# Editing a nanobody against a bacterial DUF1993 domain-containing protein

Target, a bacterial DUF1993 domain-containing protein: MAVTLYSGFVPVCVQLLTGLKTVLQKCEAHATEQKWDMAAVLNLRLYPDMFTLERQFRQVCNHALGAGRVAGVDLPSLPDQDNSFAEIQTRLDKTIDFLKGLKANQIDGKDDSPVTVTIGGQPQTLKAQNYLYHFAMLQVQFHATTAYDLIRHVGVPVGKRDYLGPRPTN

Starting nanobody binder, numbered sequentially along its chain: DVQLQESGGGLVQAGGSLRLSCAASGSVSDFLEMGWWRQAPGKEREFVARIFGQALPSLADSVKGRFTISIDSAENTLALQMNRLKPEDTAVYYCFARGRGSYWGQGTQVTVSS

Predicted complex (target, then binder):
Amino acid sequence: MAVTLYSGFVPVCVQLLTGLKTVLQKCEAHATEQKWDMAAVLNLRLYPDMFTLERQFRQVCNHALGAGRVAGVDLPSLPDQDNSFAEIQTRLDKTIDFLKGLKANQIDGKDDSPVTVTIGGQPQTLKAQNYLYHFAMLQVQFHATTAYDLIRHVGVPVGKRDYLGPRPTN
Amino acid sequence: DVQLQESGGGLVQAGGSLRLSCAASGSVSDFLEMGWWRQAPGKEREFVARIFGQALPSLADSVKGRFTISIDSAENTLALQMNRLKPEDTAVYYCFARGRGSYWGQGTQVTVSS
């Protein structure tokens, strides 16, 4: 199957988000075993000017939902902040469910269609292909990797196979 | 510029206890990570214990159950409580902190006699 505007974005994000659910589950299990302060885990940063762990997960979801902007559908209503592992898991679940509900015919063929999105607090209009592959996917991958690396860095026993999630078979 | 100053080292008999302290010139709340590393004569510096976000302790397998790492925010110090000391624990112990940069103390000698 050739890569399309839909197939290069939506199922890839679902796979990655599913992997992140496993990474977060292992983080919570390790934090419980070590008797770590759960709020302190969610407030960890990789460097002082980088987002907290909670915000890294939230940003992954926010950018993955960008497929809905291209499809022209209403995005799910999600809280501005999560305060627990369970709330982050709920956000991941809702994002995965939303993406799985999108159909290829809502996205494919819109490569040059204009999408207006807020970037850096300012509205910008981009071609849908540029929005998805030159902005949203890069942001998804950046925040997902940062969350993984932060969790791994503090000693949680996660690996790249967890991060990659369930891979497609040939 | 951050400076770290260790104290509490010394000579102790096997089975004894020591408490190391590390004073920081900046606030301990400004660090992402603090910890203790040690170096025995002729050996590489090795990880002993670390604490992330002032609340997430992790210890090397060789010291688990014997050592405890903590932060005292009121005193602005990092501590290492060392119990049931063994001759193998003999080393120079270094305080470490990571924030906008990485910082090391000068080290404090711990000697455990058999």

Every structure here, and every gain, loss or tie, is computed rather than measured.

## Round 1: P57F

Would you expect P57F, in the binder's CDR2 loop, to destabilise the binder–target complex?

Prediction: No, the complex is likely stabilised, and this variant becomes the template for further edits. Like Pro57, binder Phe57 makes a backbone hydrogen bond to target Trp36. Elsewhere, binder Arg98 loses its hydrogen bond to the backbone of target Leu46. These contacts do not explain the gain, although removing proline's rigid ring may let the loop settle better.

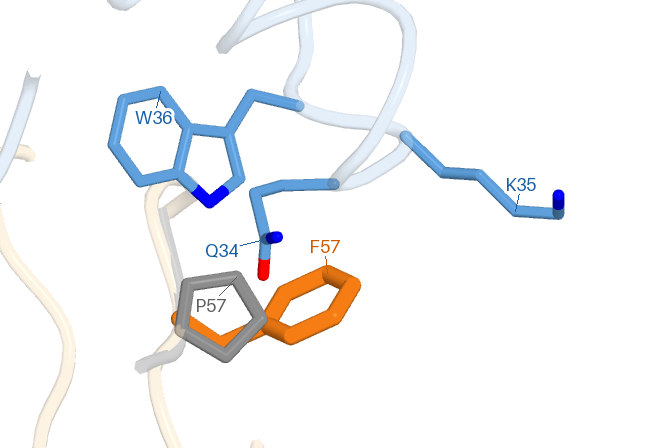
P57F beside target Gln34, Lys35 and Trp36, with the old side chain gray, the new one orange and target residues blue. The close-ups each come from a single predicted structure, whose polar contacts are dashed; the text counts only contacts that most of the models share.

## Round 2: F52L

Does F52L, in CDR2, tend to improve or spoil binding to the target?

Prediction: It is expected to spoil it badly, so the template keeps Phe52. That residue rests against target Val154, whereas the leucine variant cannot be placed reliably on the target. Leucine is also hydrophobic, which suggests that the ring's size or flat shape matters.

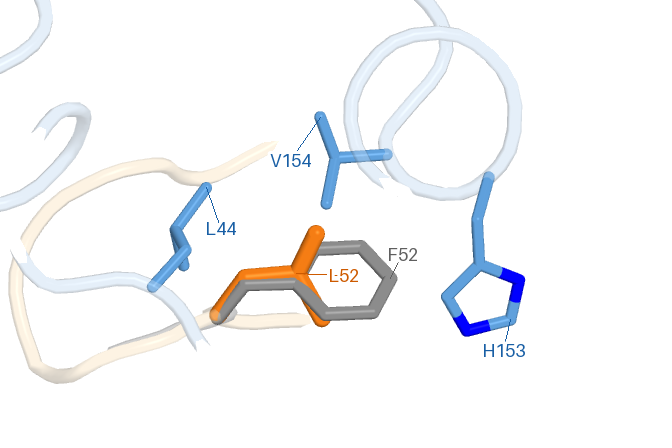
F52L laid onto the earlier design's pose, with target Leu44, His153 and Val154.

## Round 3: L32Y

Does L32Y, in CDR1, affect how the binder binds the target?

Prediction: It seems to: modelled binding weakens sharply, and the edit is dropped. Binder Leu32 lies against target Tyr47 and Pro48, but with tyrosine no convincing bound arrangement emerges. A larger, stiffer side chain with a polar tip may fit poorly against these rings.

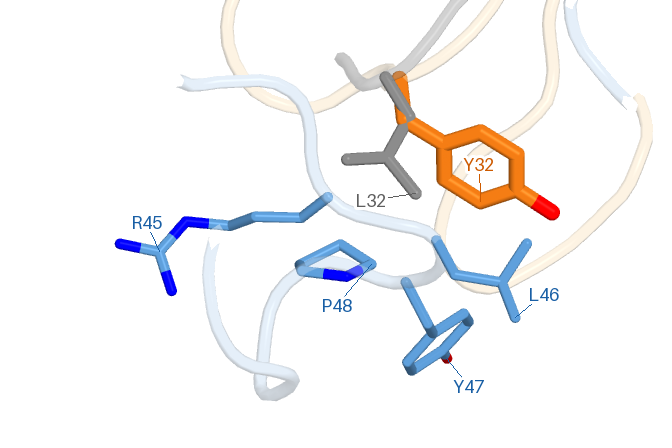
L32Y with target Arg45, Leu46, Tyr47 and Pro48.

## Round 4: F52K

Would you expect F52K, in CDR2, to destabilise the complex?

Prediction: Yes, it is likely destabilised severely, and the template stands. Binder Phe52 offers target Val154 a nonpolar surface, while lysine leaves the binder's placement uncertain. Charge may be unwelcome here, but since leucine also fares badly, loss of the aromatic ring is the simpler inference.

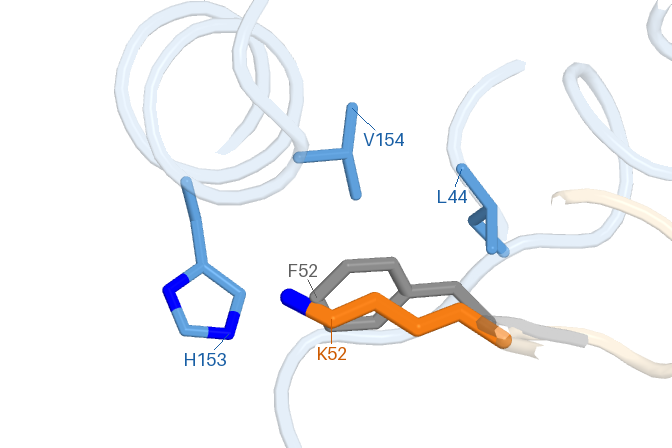
F52K with target Leu44, His153 and Val154.

## Round 5: G53I

Is G53I, in CDR2, more likely to improve or spoil binding?

Prediction: It is expected to spoil it greatly, so Gly53 stays in the template. The glycine only grazes target Ala40 and Leu44, and the isoleucine variant yields no dependable complex. There may be no room for a branched side chain, or the loop may need glycine's backbone freedom.

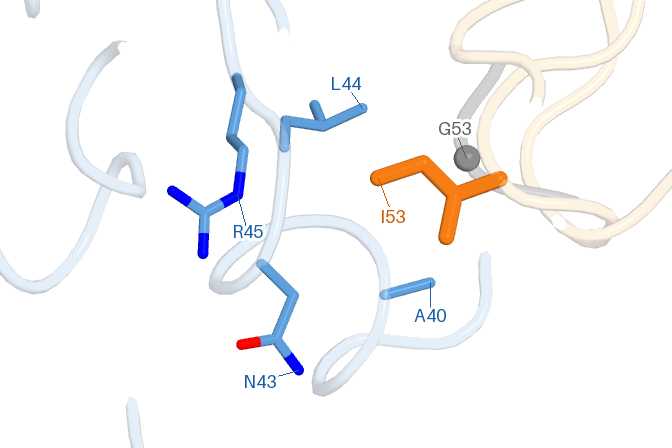
G53I with target Ala40, Asn43, Leu44 and Arg45.

## Round 6: L32F

Does L32F, in CDR1, make a difference to binding?

Prediction: It appears to: computed binding is far weaker, and the template keeps Leu32. Leucine's fit against target Tyr47 and Pro48 gives way to a complex too uncertain to interpret. Phenylalanine lacks tyrosine's hydroxyl yet also does poorly, pointing to aromatic bulk or shape as the shared problem.

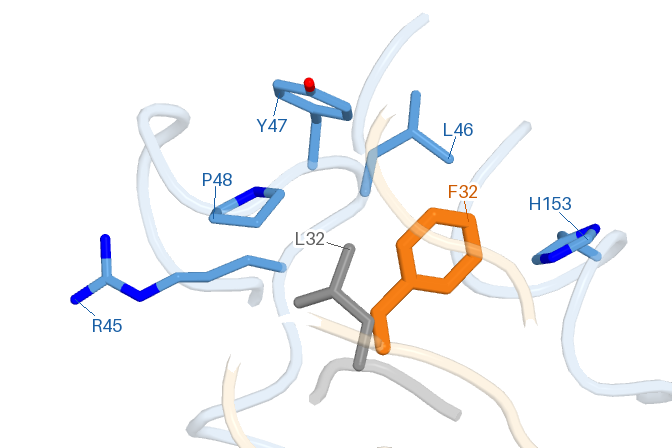
L32F with target Arg45, Leu46, Tyr47, Pro48 and His153.

## Round 7: L56V

Would you expect L56V, in CDR2, to make the complex less stable?

Prediction: No, it is likely more stable, and L56V joins P57F in the template. Binder Val56 keeps leucine's contacts with target Trp36, Ala40, Val41 and Leu44, and adds target Val154. Binder Phe52 now also presses against target His153, and binder Phe57 against target Trp36. The shorter side chain plausibly lets the whole loop sit closer to this largely hydrophobic patch.

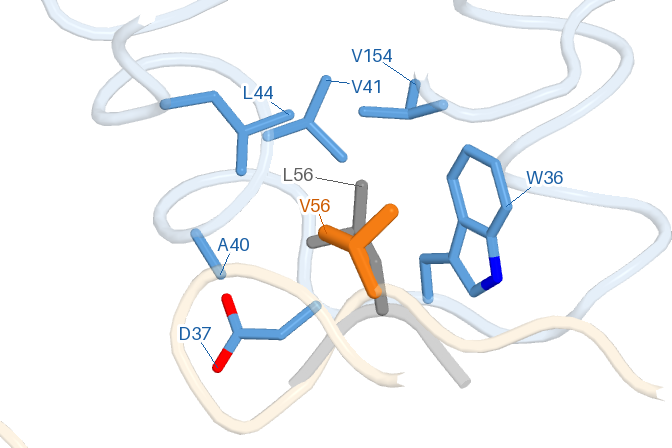
L56V with target Trp36, Asp37, Ala40, Val41, Leu44 and Val154.

## Round 8: E33D

Does E33D, in CDR1, tend to help or harm binding?

Prediction: It is expected to harm it, and the template is unchanged. Binder Glu33 brushes target His153, whereas Asp33 has no consistent contact with the target. Binder Arg100 also stops leaning on target Pro48. Both acids carry the same charge, so glutamate's extra reach may help hold the neighbouring loops in position.

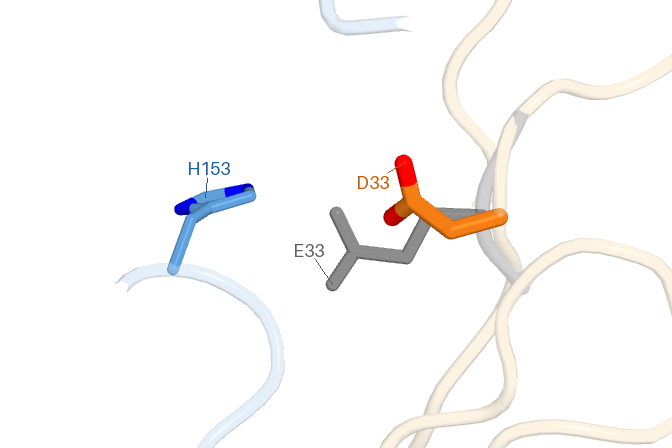
E33D with target His153.

## Round 9: F57P

Does F57P, which restores the original CDR2 proline, affect binding?

Prediction: It seems to: modelled binding falls steeply, so the template retains Phe57. Either residue makes a backbone hydrogen bond to target Trp36 and nestles against it, so the contacts leave the loss unexplained. The result does agree with round 1: phenylalanine is preferred whether binder position 56 holds leucine or valine.

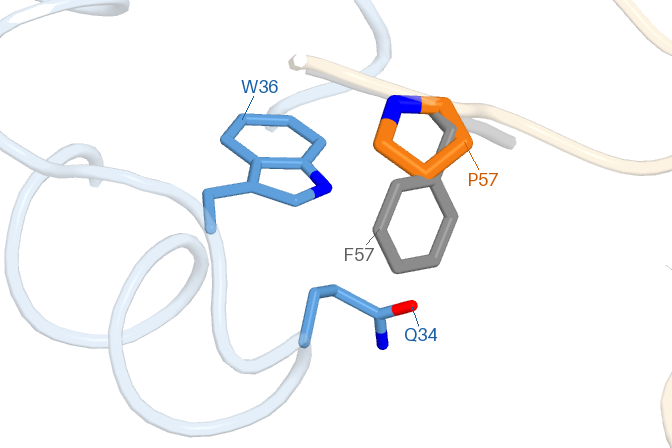
F57P with target Gln34 and Trp36.

## Round 10: R98T

Would you expect R98T, in CDR3, to destabilise the complex?

Prediction: Yes, it is likely much less stable, and the edit is set aside. Binder Arg98 hydrogen-bonds to target His153, while the threonine variant finds no trustworthy position on the target. Threonine is probably too short to make that bond, and losing arginine's charge and bulk may also matter.

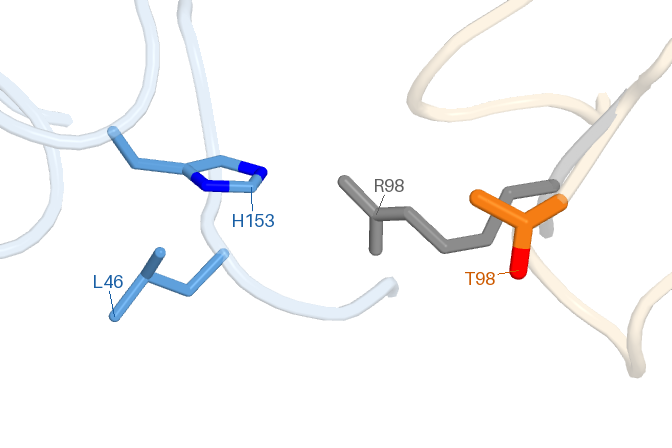
R98T laid onto the earlier design's pose, with target Leu46 and His153.

## Round 11: A55D

Would A55D, in CDR2, tend to improve or spoil binding?

Prediction: It is expected to spoil it, so the template keeps Ala55. The alanine lightly touches target Trp36, Asp37 and Ala40. Binder Asp55 presses against target Asp37 and hydrogen-bonds to its backbone, but this brings negative charges close together. Their repulsion probably outweighs the new bond.

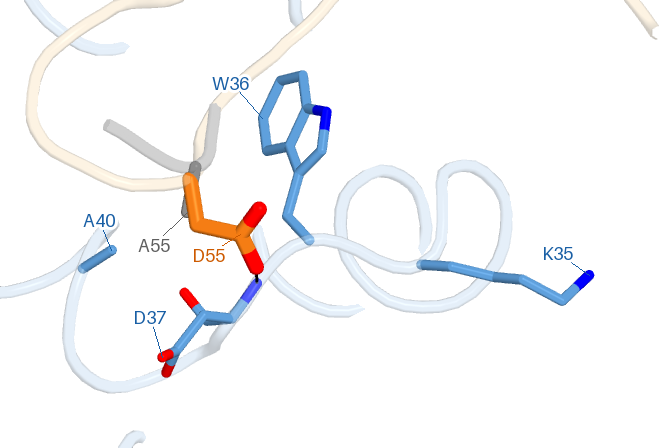
A55D with target Lys35, Trp36, Asp37 and Ala40.

## Round 12: R100W

Does R100W, in CDR3, change how the binder binds the target?

Prediction: It seems to: computed binding improves, and R100W enters the template. Binder Arg100 makes a backbone hydrogen bond to target Tyr47 and rests on target Pro48. Trp100 preserves that bond and spreads across target Tyr47, Pro48 and Asp49. Its broad indole ring probably covers this loop better than a slender, flexible arginine can.

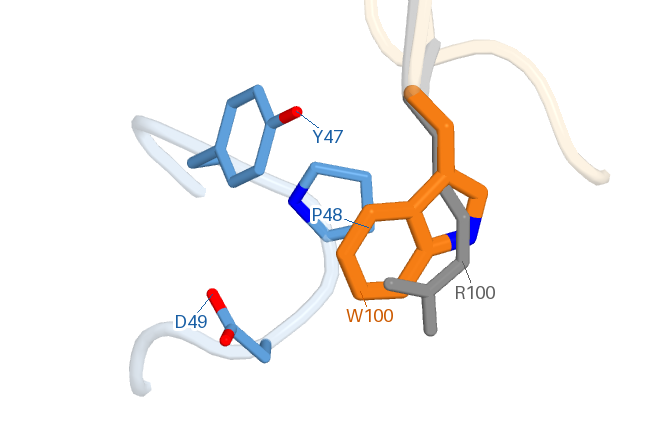
R100W with target Tyr47, Pro48 and Asp49.

## Round 13: L32R

Would you expect L32R, in CDR1, to lower the stability of the complex?

Prediction: Yes, stability likely drops a great deal, and Leu32 remains in the template. Binder Arg32 still lies against target Tyr47 and Pro48, so the contacts alone do not account for the drop. Partly burying a charge may be costly. Together with the aromatic edits, this suggests a site suited to a compact, nonpolar side chain.

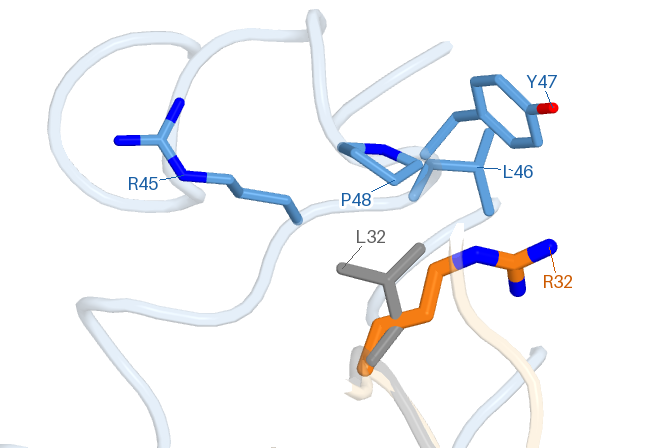
L32R with target Arg45, Leu46, Tyr47 and Pro48.

## Round 14: G99F

Does G99F, in CDR3, tend to strengthen or weaken binding?

Prediction: It seems to do neither: modelled binding is about the same, and the template keeps Gly99. The glycine skims target Tyr47 and Pro48, while binder Phe99 settles against Pro48. The added packing may be too modest to count, or offset by a cost to the loop's shape.

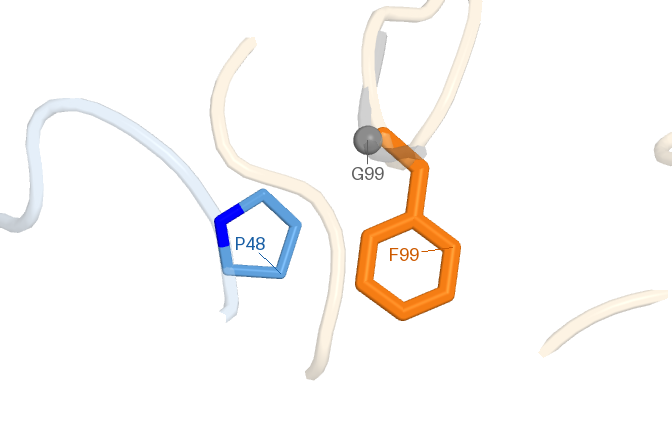
G99F with target Pro48.

## Round 15: R50H

Does R50H, in CDR2, have any effect on binding?

Prediction: It appears to: computed binding weakens, and the edit is not kept. Binder Arg50 makes glancing contact with target His153, Val154 and Gly155, and His50 no longer reaches Gly155. Binder Ser58 gains a hydrogen bond to the backbone of target Val154, but this apparently does not make up for arginine's length or charge.

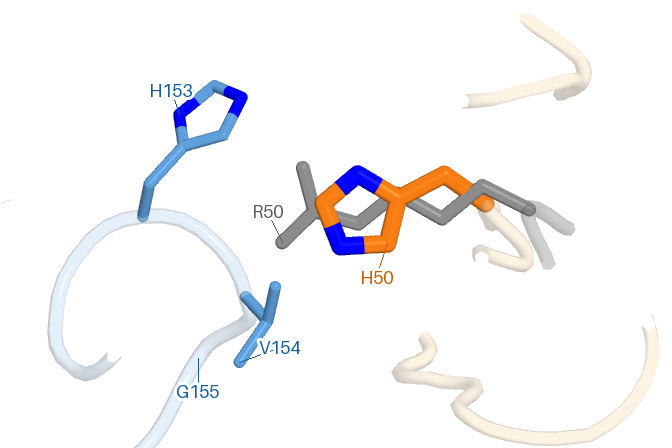
R50H with target His153, Val154 and Gly155.

## The resulting design

The best design carries L56V, P57F and R100W. It is predicted to bind far better than the starting nanobody, with moderate confidence in the modelled interface.

Final sequence: DVQLQESGGGLVQAGGSLRLSCAASGSVSDFLEMGWWRQAPGKEREFVARIFGQAVFSLADSVKGRFTISIDSAENTLALQMNRLKPEDTAVYYCFARGWGSYWGQGTQVTVSS

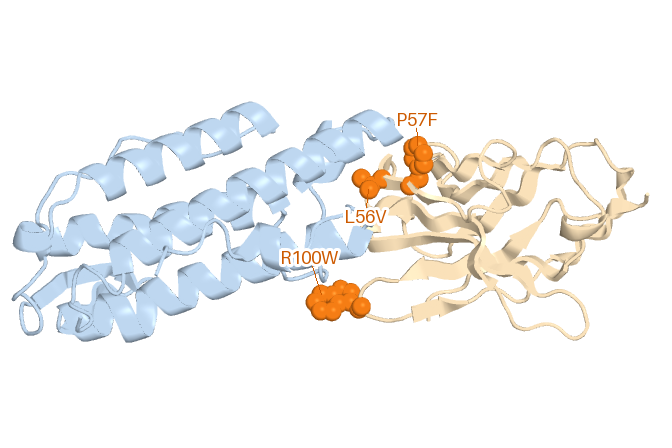
The whole final complex, with the target pale blue, the binder pale orange and the side chains that differ from the start as orange spheres.

## What this target wants from a binder

The predictions favour close-fitting, mostly nonpolar side chains. On the surface formed by target Trp36, Ala40, Val41, Leu44, His153 and Val154, they prefer a compact Val56 flanked by aromatic Phe52 and Phe57 in the binder's CDR2. On the target loop from Tyr47 to Asp49, they prefer the binder's aliphatic Leu32 and broad, aromatic Trp100. Backbone hydrogen bonds from binder positions 57 and 100 to target Trp36 and Tyr47, respectively, accompany this packing.

Around that core, they favour keeping binder Gly53 and Ala55 small, and retaining the long, charged Glu33, Arg50 and Arg98, although none of these charged residues is a prominent contact in the final model. Phenylalanine at binder position 99 is tolerated without benefit.

In the binder, the predictions argue against aromatic rings or arginine at 32, losing the ring at 52, bulk at 53, proline at 57, and a negative charge at 55, next to target Asp37.